Scientist: What surface does this nanobody cover on the DinB-like domain-containing protein from Alicyclobacillus?

The target sequence is: MDSFAFVESTHRETLAVIDSATDEEFNASPGAGRWSVAQVLEHIWKTDMSIIPVFRRAAKDRRPYTGTPKGVERAADRSVKLEAPEFIRPSDEPRSRDALRQALEDARRTLIESARALGGPEELARLAAPVPHPVLGELSLREWLEFVGYHERRHVAQAREALEAVRRA

The starting nanobody is: QVQLVESGGGLVQAGGSLRLSCAASGSISRIYEMGWYRQAPGKQRELVAAINFVGNPYYADSVKGRFTLSRDNAKNTVYLQMNSLKPEDTAVYYCNVDATVDYWGQGTQVTVSS

Backbone model:
């Protein structure tokens, strides 16, 4: 599966979680210290919004990638403890399900369009990201795109667990 | 029509400080990032500092710890506080607003004398 098809597929998994939840379930707390479904999805949205500039900066100054693959698939591994930076933590306010769904769709469309403007997966693999990933270090643009999918898959699993917890309560 | 108004450049001695500002006027849709690039004579333009939609700043290694970027979302304005200036910081500094369309300022000269 190419990198674009991958992130489109993980995006559909996110939307399926949204579409399966009621407005009440969407914002309900699954327990102390845990994010609601809405909060997990807000985090995905903020992450997409924060990554769009990686591709748009690269369009302004193309640089060859000279590094080695960093194993971005680890972002999906929930046995590895990762803390969200302050900037991409969700708010505590309830969210409109339909508004957040639209925001997620808009952000993913923009992210994919910004990446496609630079080329296909092979072209992206030859281009360096203009900034290091805070955990993984220097990545190619293809690795940044694939990170979006693996990170989203991690949080889709989290959102499904939150929804199950709310339904059992 | 969007216009970027830059201010705060000038001549300063090494070790001194300057504060750049950039205000975006007009109707701008979604802004993904705002920041500053610089270009010294004979060199390629480089990213100095930027702040994205969620408020996460980026700084080039050459300016980390000396420059601070801040943003006033209500006024679509970004500020660059430049401390401990070095002659190597001499350049034309350009404001950039990355939105649906990519906007650039006209540039403001910063000159650091030794």
């Amino acid at each position: 599966m190419d990198s674009f098809a991958f992130v489109e597929s993980t995006h559909r998994e996110t939307l399926a979680v949204i579409d399966s939840a009621t407005d009440e379930e969407f914002n309900a707390s699954p327990g102390a210290g845990r994010w609601s479904v809405a909060q997990v999805l807000e985090h995905i949205w903020k992450t997409d919004m924060s990554i769009i500039p990686v591709f748009r900066r690269a369009a302004k100054d193309r640089r060859p990638y000279t590094g080695t693959p960093k194993g971005v698939e680890r972002a999906a591994d929930r046995s590895v403890k990762l803390e969200a930076p302050e900037f991409i933590r969700p708010s505590d306010e309830p969210r409109s399900r339909d508004a957040l769904r639209q925001a997620l769709e808009d952000a993913r469309r923009t992210l994919i369009e910004s990446a496609r403007a630079l080329g296909g997966p092979e072209e992206l693999a030859r281009l360096a990201a203009p900034v290091p990933h805070p955990v993984l270090g220097e990545l190619s643009l293809r690795e940044w795109l694939e990170f979006v999918g693996y990170h989203e898959r991690r949080h889709v699993a989290q959102a499904r667990e939150a929804l199950e917890a709310v339904r059992r309560a | 029509q969007v216009q970027l108004v830059e201010s705060g450049g000038g001549l300063v001695q090494a070790g001194g400080s300057l504060r750049l500002s950039c205000a975006a006027s007009g109707s701008i849709s979604r802004i993904y990032e705002m920041g500053w690039y610089r270009q010294a004579p004979g060199k390629q333009r480089e990213l100095v500092a930027a702040i994205n939609f969620v408020g996460n700043p980026y700084y080039a290694d050459s300016v980390k710890g000396r420059f601070t970027l801040s943003r006033d979302n209500a006024k679509n304005t970004v500020y660059l506080q430049m401390n401990s200036l070095k002659p190597e910081d001499t350049a034309v500094y350009y404001c950039n607003v990355d939105a649906t369309v990519d906007y650039w300022g006209q540039g403001t000269q910063v000159t650091v004398s030794s």

Colleague: A mostly helical surface, running from a hydrophobic patch around the target's Trp45, Met49 and Phe87, past Pro53, to a basic cluster of Arg56, Arg57 and Lys60. Numbering is sequential along each chain, with no antibody scheme. All structures and outcomes here are computed rather than measured, with each effect judged by comparing modelled interfaces.

Scientist: Take the starting nanobody as the reference, to be replaced whenever a candidate outscores it. What does V54F in CDR2 do?

Colleague: The binder's Val54 rests against the target's Lys46 and Phe87. With phenylalanine there, the candidate is predicted to bind better and becomes the reference. The ring keeps those partners and also reaches Trp45 and Met49, so it probably fills the hydrophobic patch more fully. Elsewhere, the binder's framework residues Tyr37 and Arg45 gain contact with the target's Lys60, while its Asn52 leaves the target's Ser50.

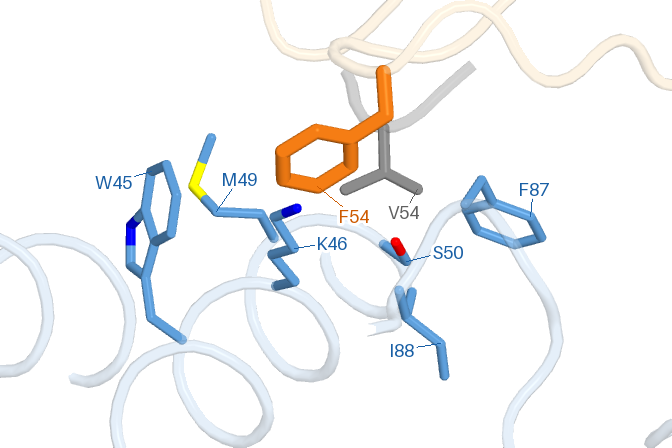
V54F beside the target's Trp45, Lys46, Met49 and Phe87, with the old side chain gray, the new one orange and target residues blue. Throughout, dashed lines are the polar contacts of just the one model drawn; the discussion ignores those that don't recur across predictions.

Scientist: What about F53Y/D98I?

Colleague: Phe53 in CDR2 lies against the target's Trp45 and Met49, and Asp98 in CDR3 forms salt bridges with its Arg56 and Lys60. The pair scores above the reference, so both mutations are carried forward. Tyr53 retains only Met49, while Ile98 settles against the target's Pro53, Arg56 and Arg57. The binder gains hydrogen bonds to those arginines and loses others to Thr110 and the Lys60 backbone. Nonpolar contact with the proline and the arginine stems may outweigh the lost salt bridges, but neither mutation can be credited alone.

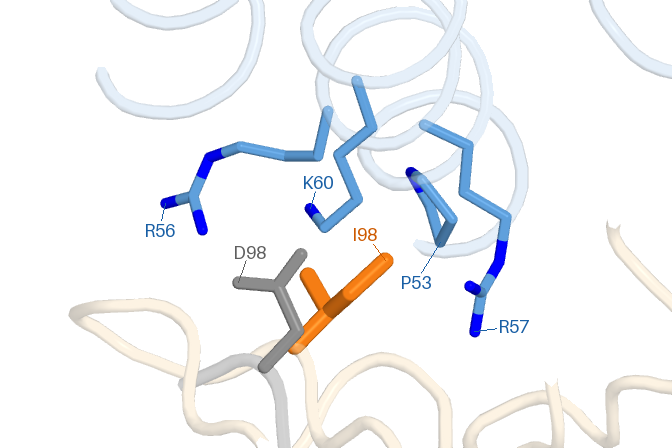
D98I with the target's Pro53, Arg56, Arg57 and Lys60.

Scientist: How does V101T fare?

Colleague: Val101 in CDR3 only grazes the target's Arg56. Predicted binding is essentially unchanged, and the reference keeps valine. Threonine is just as marginal a contact, so its hydroxyl probably has little to act on.

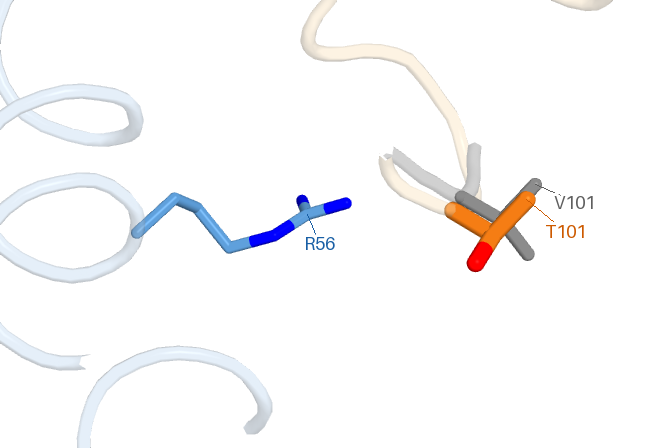
V101T near the target's Arg56.

Scientist: And Y58D, back in CDR2?

Colleague: The binder's Tyr58 leans on Val131 in a target loop. Predicted binding is stronger with aspartate, and Y58D joins the reference. Asp58 trades that contact for a salt bridge with the target's Arg57, suggesting that a short polar side chain able to engage the arginine suits this spot. Arg57 in turn loses its contacts with the binder's Tyr37, Asn96 and Ile98. Meanwhile the binder's Tyr32 recovers its hydrogen bond to the target's Thr110, and Tyr53 reaches the target's Trp45, which may also contribute.

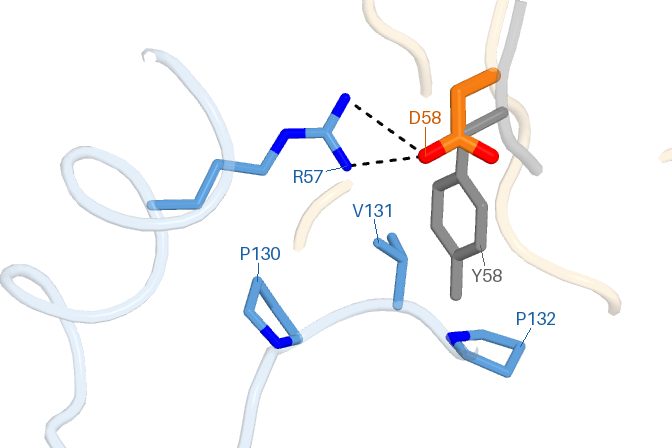
Y58D with the target's Arg57, Pro130, Val131 and Pro132.

Scientist: What happens with V101I?

Colleague: The binder's Val101 still sits at the fringe of the target's Arg56. Isoleucine is predicted to be tolerated, without a gain, so it is not adopted. The larger side chain finds no new partner, consistent with a position that contributes little to the interface.

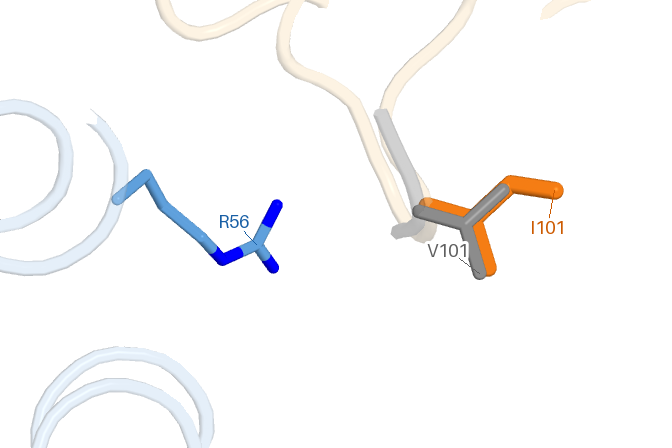
V101I near the target's Arg56.

Scientist: And its neighbour, with D102K?

Colleague: In the reference, Asp102 in CDR3 forms salt bridges with the target's Arg56 and Lys60. This candidate is predicted to bind far worse, and aspartate stays. The nanobody cannot be placed reliably on the target, so there are no new contacts to describe. The likely cause is that lysine removes the salt bridges and brings a positive charge to an already positive cluster.

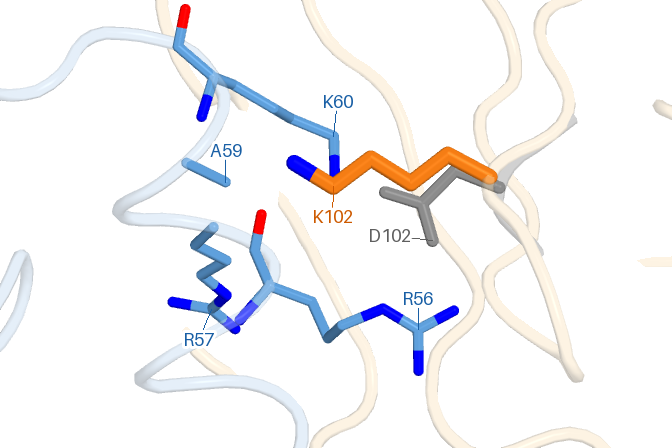
D102K laid onto the reference pose, with the target's Arg56, Arg57 and Lys60.

Scientist: What does T100E do?

Colleague: Thr100 in CDR3 hydrogen-bonds to the target's Arg56 through its own backbone. The candidate scores about level with the reference, which stands. Glu100 keeps that bond, as a backbone interaction need not depend on the side chain. Its carboxylate lies near the target's Glu113, where repulsion might offset any attraction to the basic cluster.

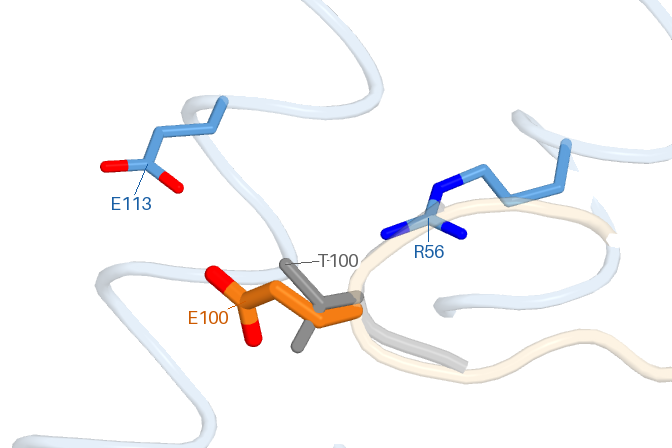
T100E with the target's Arg56 and Glu113.

Scientist: How about F54Y?

Colleague: The binder's Phe54 nestles among the target's Trp45, Lys46, Met49 and Phe87. The tyrosine version is expected to be a weaker binder, so phenylalanine remains. Tyr54 loses Trp45 while keeping the rest. The binder's Tyr53 also leaves Trp45, and its framework Leu47 leaves the target's Arg57. The added hydroxyl is probably awkward to accommodate in this nonpolar patch.

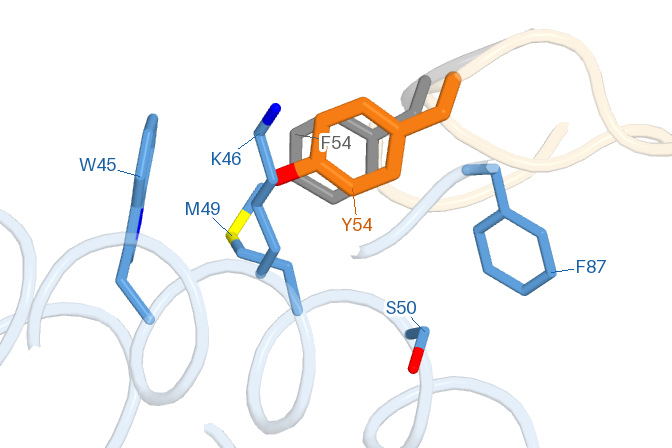
F54Y with the target's Trp45, Lys46, Met49 and Phe87.

Scientist: What comes of Y32S/Y53E?

Colleague: Tyr32 in CDR1 lies against the target's Met49, Ile52 and Thr110, hydrogen-bonding to the last, and the binder's Tyr53 covers Trp45 and Met49. Predicted binding is far weaker, and neither mutation is kept. Ser32 hydrogen-bonds to the backbone of the target's Met49, Glu53 merely brushes its Ser50, and the binder's Phe54 loses Trp45 and Met49. Removing both rings probably strips much of the cover from the hydrophobic patch, though this candidate cannot divide the blame.

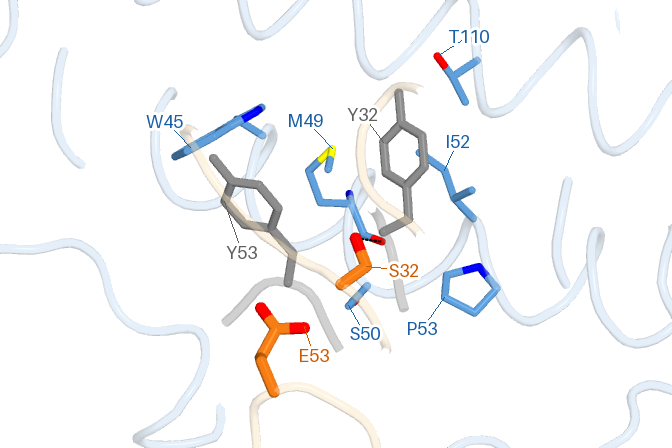
Y32S/Y53E with the target's Trp45, Met49, Ser50, Ile52 and Thr110.

Scientist: What about D58T?

Colleague: The binder's Asp58 pairs with the charge of the target's Arg57. Threonine is predicted to bind about equally well, leaving the reference as it is. Thr58 hydrogen-bonds to the same arginine, which suggests that a short polar partner is enough and the negative charge is optional.

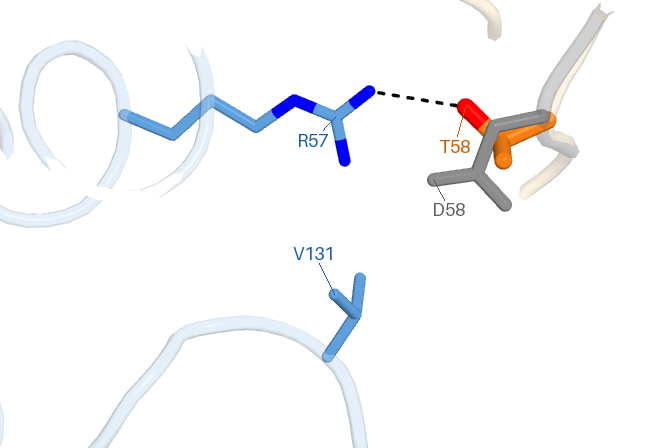
D58T with the target's Arg57 and Val131.

Scientist: How does Y32G fare?

Colleague: The binder's Tyr32, again, spans the target's Met49, Ile52 and Thr110. Glycine scores far below the reference and is set aside. Gly32 hardly reaches the target, with only a glancing approach to Pro53, and the nanobody shifts. Its Tyr53 comes off the target's Trp45 and Met49, and its Ala99 loses a backbone hydrogen bond to Arg56. This single mutation suggests that the tyrosine helps seat the other loops too, although glycine's flexibility could add to the effect.

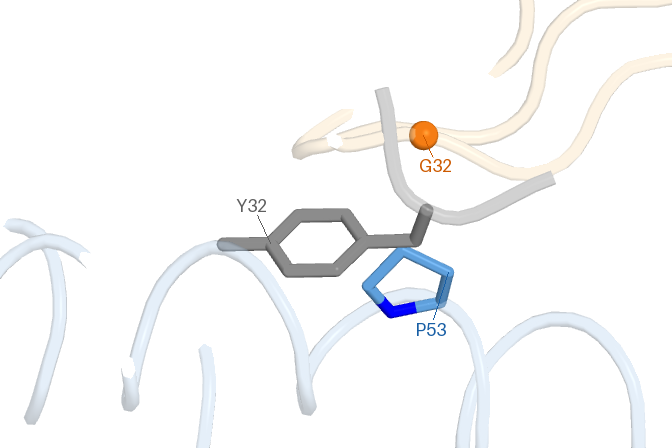
Y32G near the target's Pro53, with the reference binder laid onto the new pose.

Scientist: And Y53R/D102G?

Colleague: The binder's Tyr53 contacts the target's Trp45 and Met49, while its Asp102 bridges Arg56 and Lys60. Together the mutations are predicted to be severely damaging, so the reference holds. The nanobody adopts a different pose, in which Arg53 has no consistent partner and Gly102 bonds backbone to backbone with the target's Ser50. Losing hydrophobic contact and charge pairing at once plausibly undoes the original arrangement, but their shares are unknown.

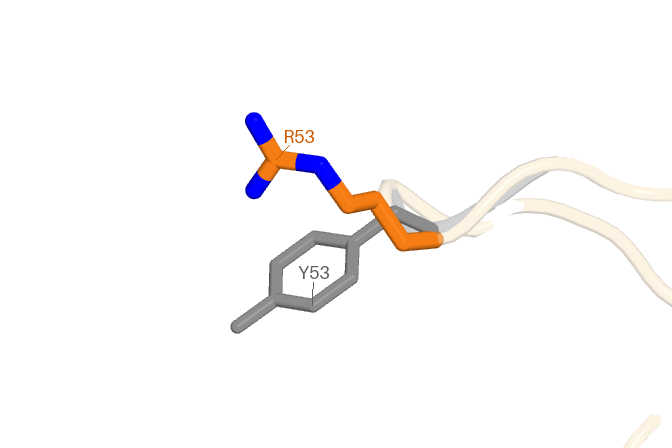
Y53R with the reference binder laid onto the new pose and no target residue close enough to draw.

Scientist: What does R30Y/D102L do?

Colleague: Arg30 in CDR1 rests on the target's Met49, and the binder's Asp102 holds its salt bridges to Arg56 and Lys60. This candidate is expected to be a much weaker binder and is dropped. It too docks differently, with Tyr30 against the target's Phe87 and Leu102 just skimming its Met49, Arg56 and Thr110. The missing aspartate is a reasonable suspect, but the effect of R30Y cannot be separated from it.

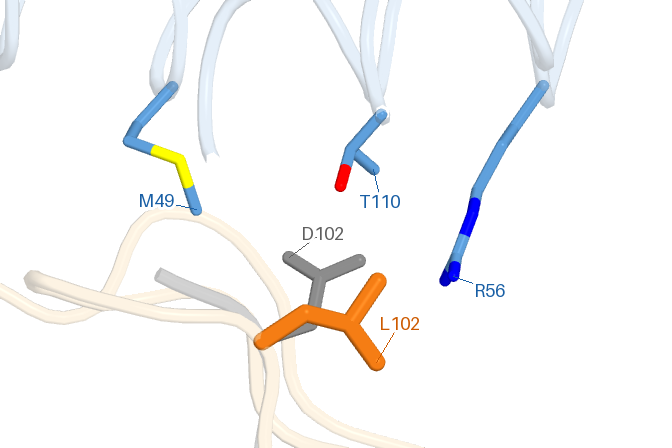
D102L with the target's Met49, Arg56 and Thr110, the reference binder laid onto the new pose.

Scientist: What about Y32Q/E33Y in CDR1?

Colleague: The binder's Tyr32 sits on the target's Met49, Ile52 and Thr110. Next to it, Glu33 touches the target's Pro53 and forms a salt bridge with Arg57. The pair is predicted to bind far worse and is not retained. No dependable bound arrangement emerges, so new contacts cannot explain the result. Losing the ring at 32 would fit the other candidates mutated there, and losing the salt bridge may matter as well.

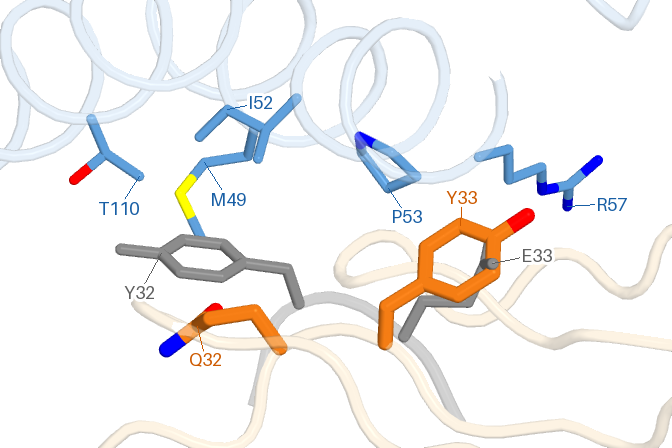
Y32Q/E33Y laid onto the reference pose, with the target's Met49, Ile52, Pro53, Arg57 and Thr110.

Scientist: And D102Y?

Colleague: This replaces the binder's Asp102, partner to the target's Arg56 and Lys60, with nothing else mutated. Predicted binding is much weaker, and the reference is unchanged. Tyr102 lies along Arg56 and hydrogen-bonds to its backbone, but the salt bridges are gone, and the binder's Leu47 loses the target's Arg57. Since even a neutral residue with contacts of its own falls so far short, the negative charge is probably what counts here.

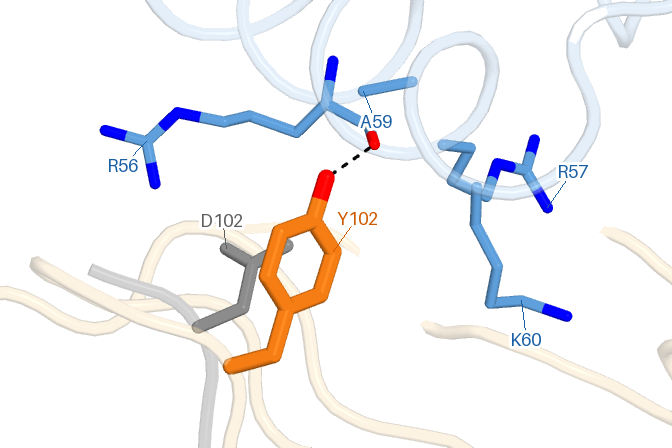
D102Y with the target's Arg56, Arg57 and Lys60.

Scientist: Which design comes out best overall?

Colleague: The one carrying F53Y/V54F/Y58D/D98I. It is predicted to bind far better than the starting nanobody, and its interface is modelled with confidence.

Its sequence is: QVQLVESGGGLVQAGGSLRLSCAASGSISRIYEMGWYRQAPGKQRELVAAINYFGNPDYADSVKGRFTLSRDNAKNTVYLQMNSLKPEDTAVYYCNVIATVDYWGQGTQVTVSS

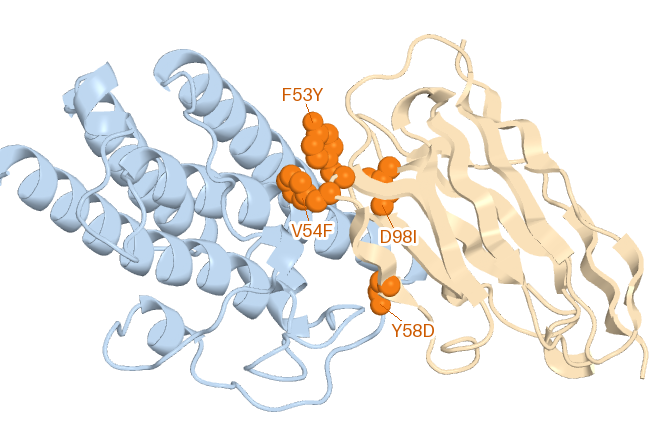
The whole final complex, with the target pale blue, the binder pale orange and the side chains of F53Y/V54F/Y58D/D98I as orange spheres.

Scientist: So what does this target want from a binder?

Colleague: The predictions favor aromatic rings over its hydrophobic surface and acidic or polar partners for its basic cluster. On the hydrophobic side, that means the binder's Tyr32 against the target's Met49, Ile52 and Thr110, and phenylalanine at binder position 54, in preference to valine or tyrosine, against Trp45, Met49 and Phe87. The binder's Tyr53 and Ile98 are favored as a pair, so not every position near the basic cluster needs an acid.

On the basic side, they favor the binder's Asp102 facing the target's Arg56 and Lys60, and a short polar residue at 58, aspartate or threonine, facing Arg57. The binder's Glu33 also pairs with Arg57, though its own importance is not isolated. Binder positions 100 and 101 accept the mutations tried without benefit. What the predictions most disfavor is taking the ring from position 32 or the negative charge from position 102.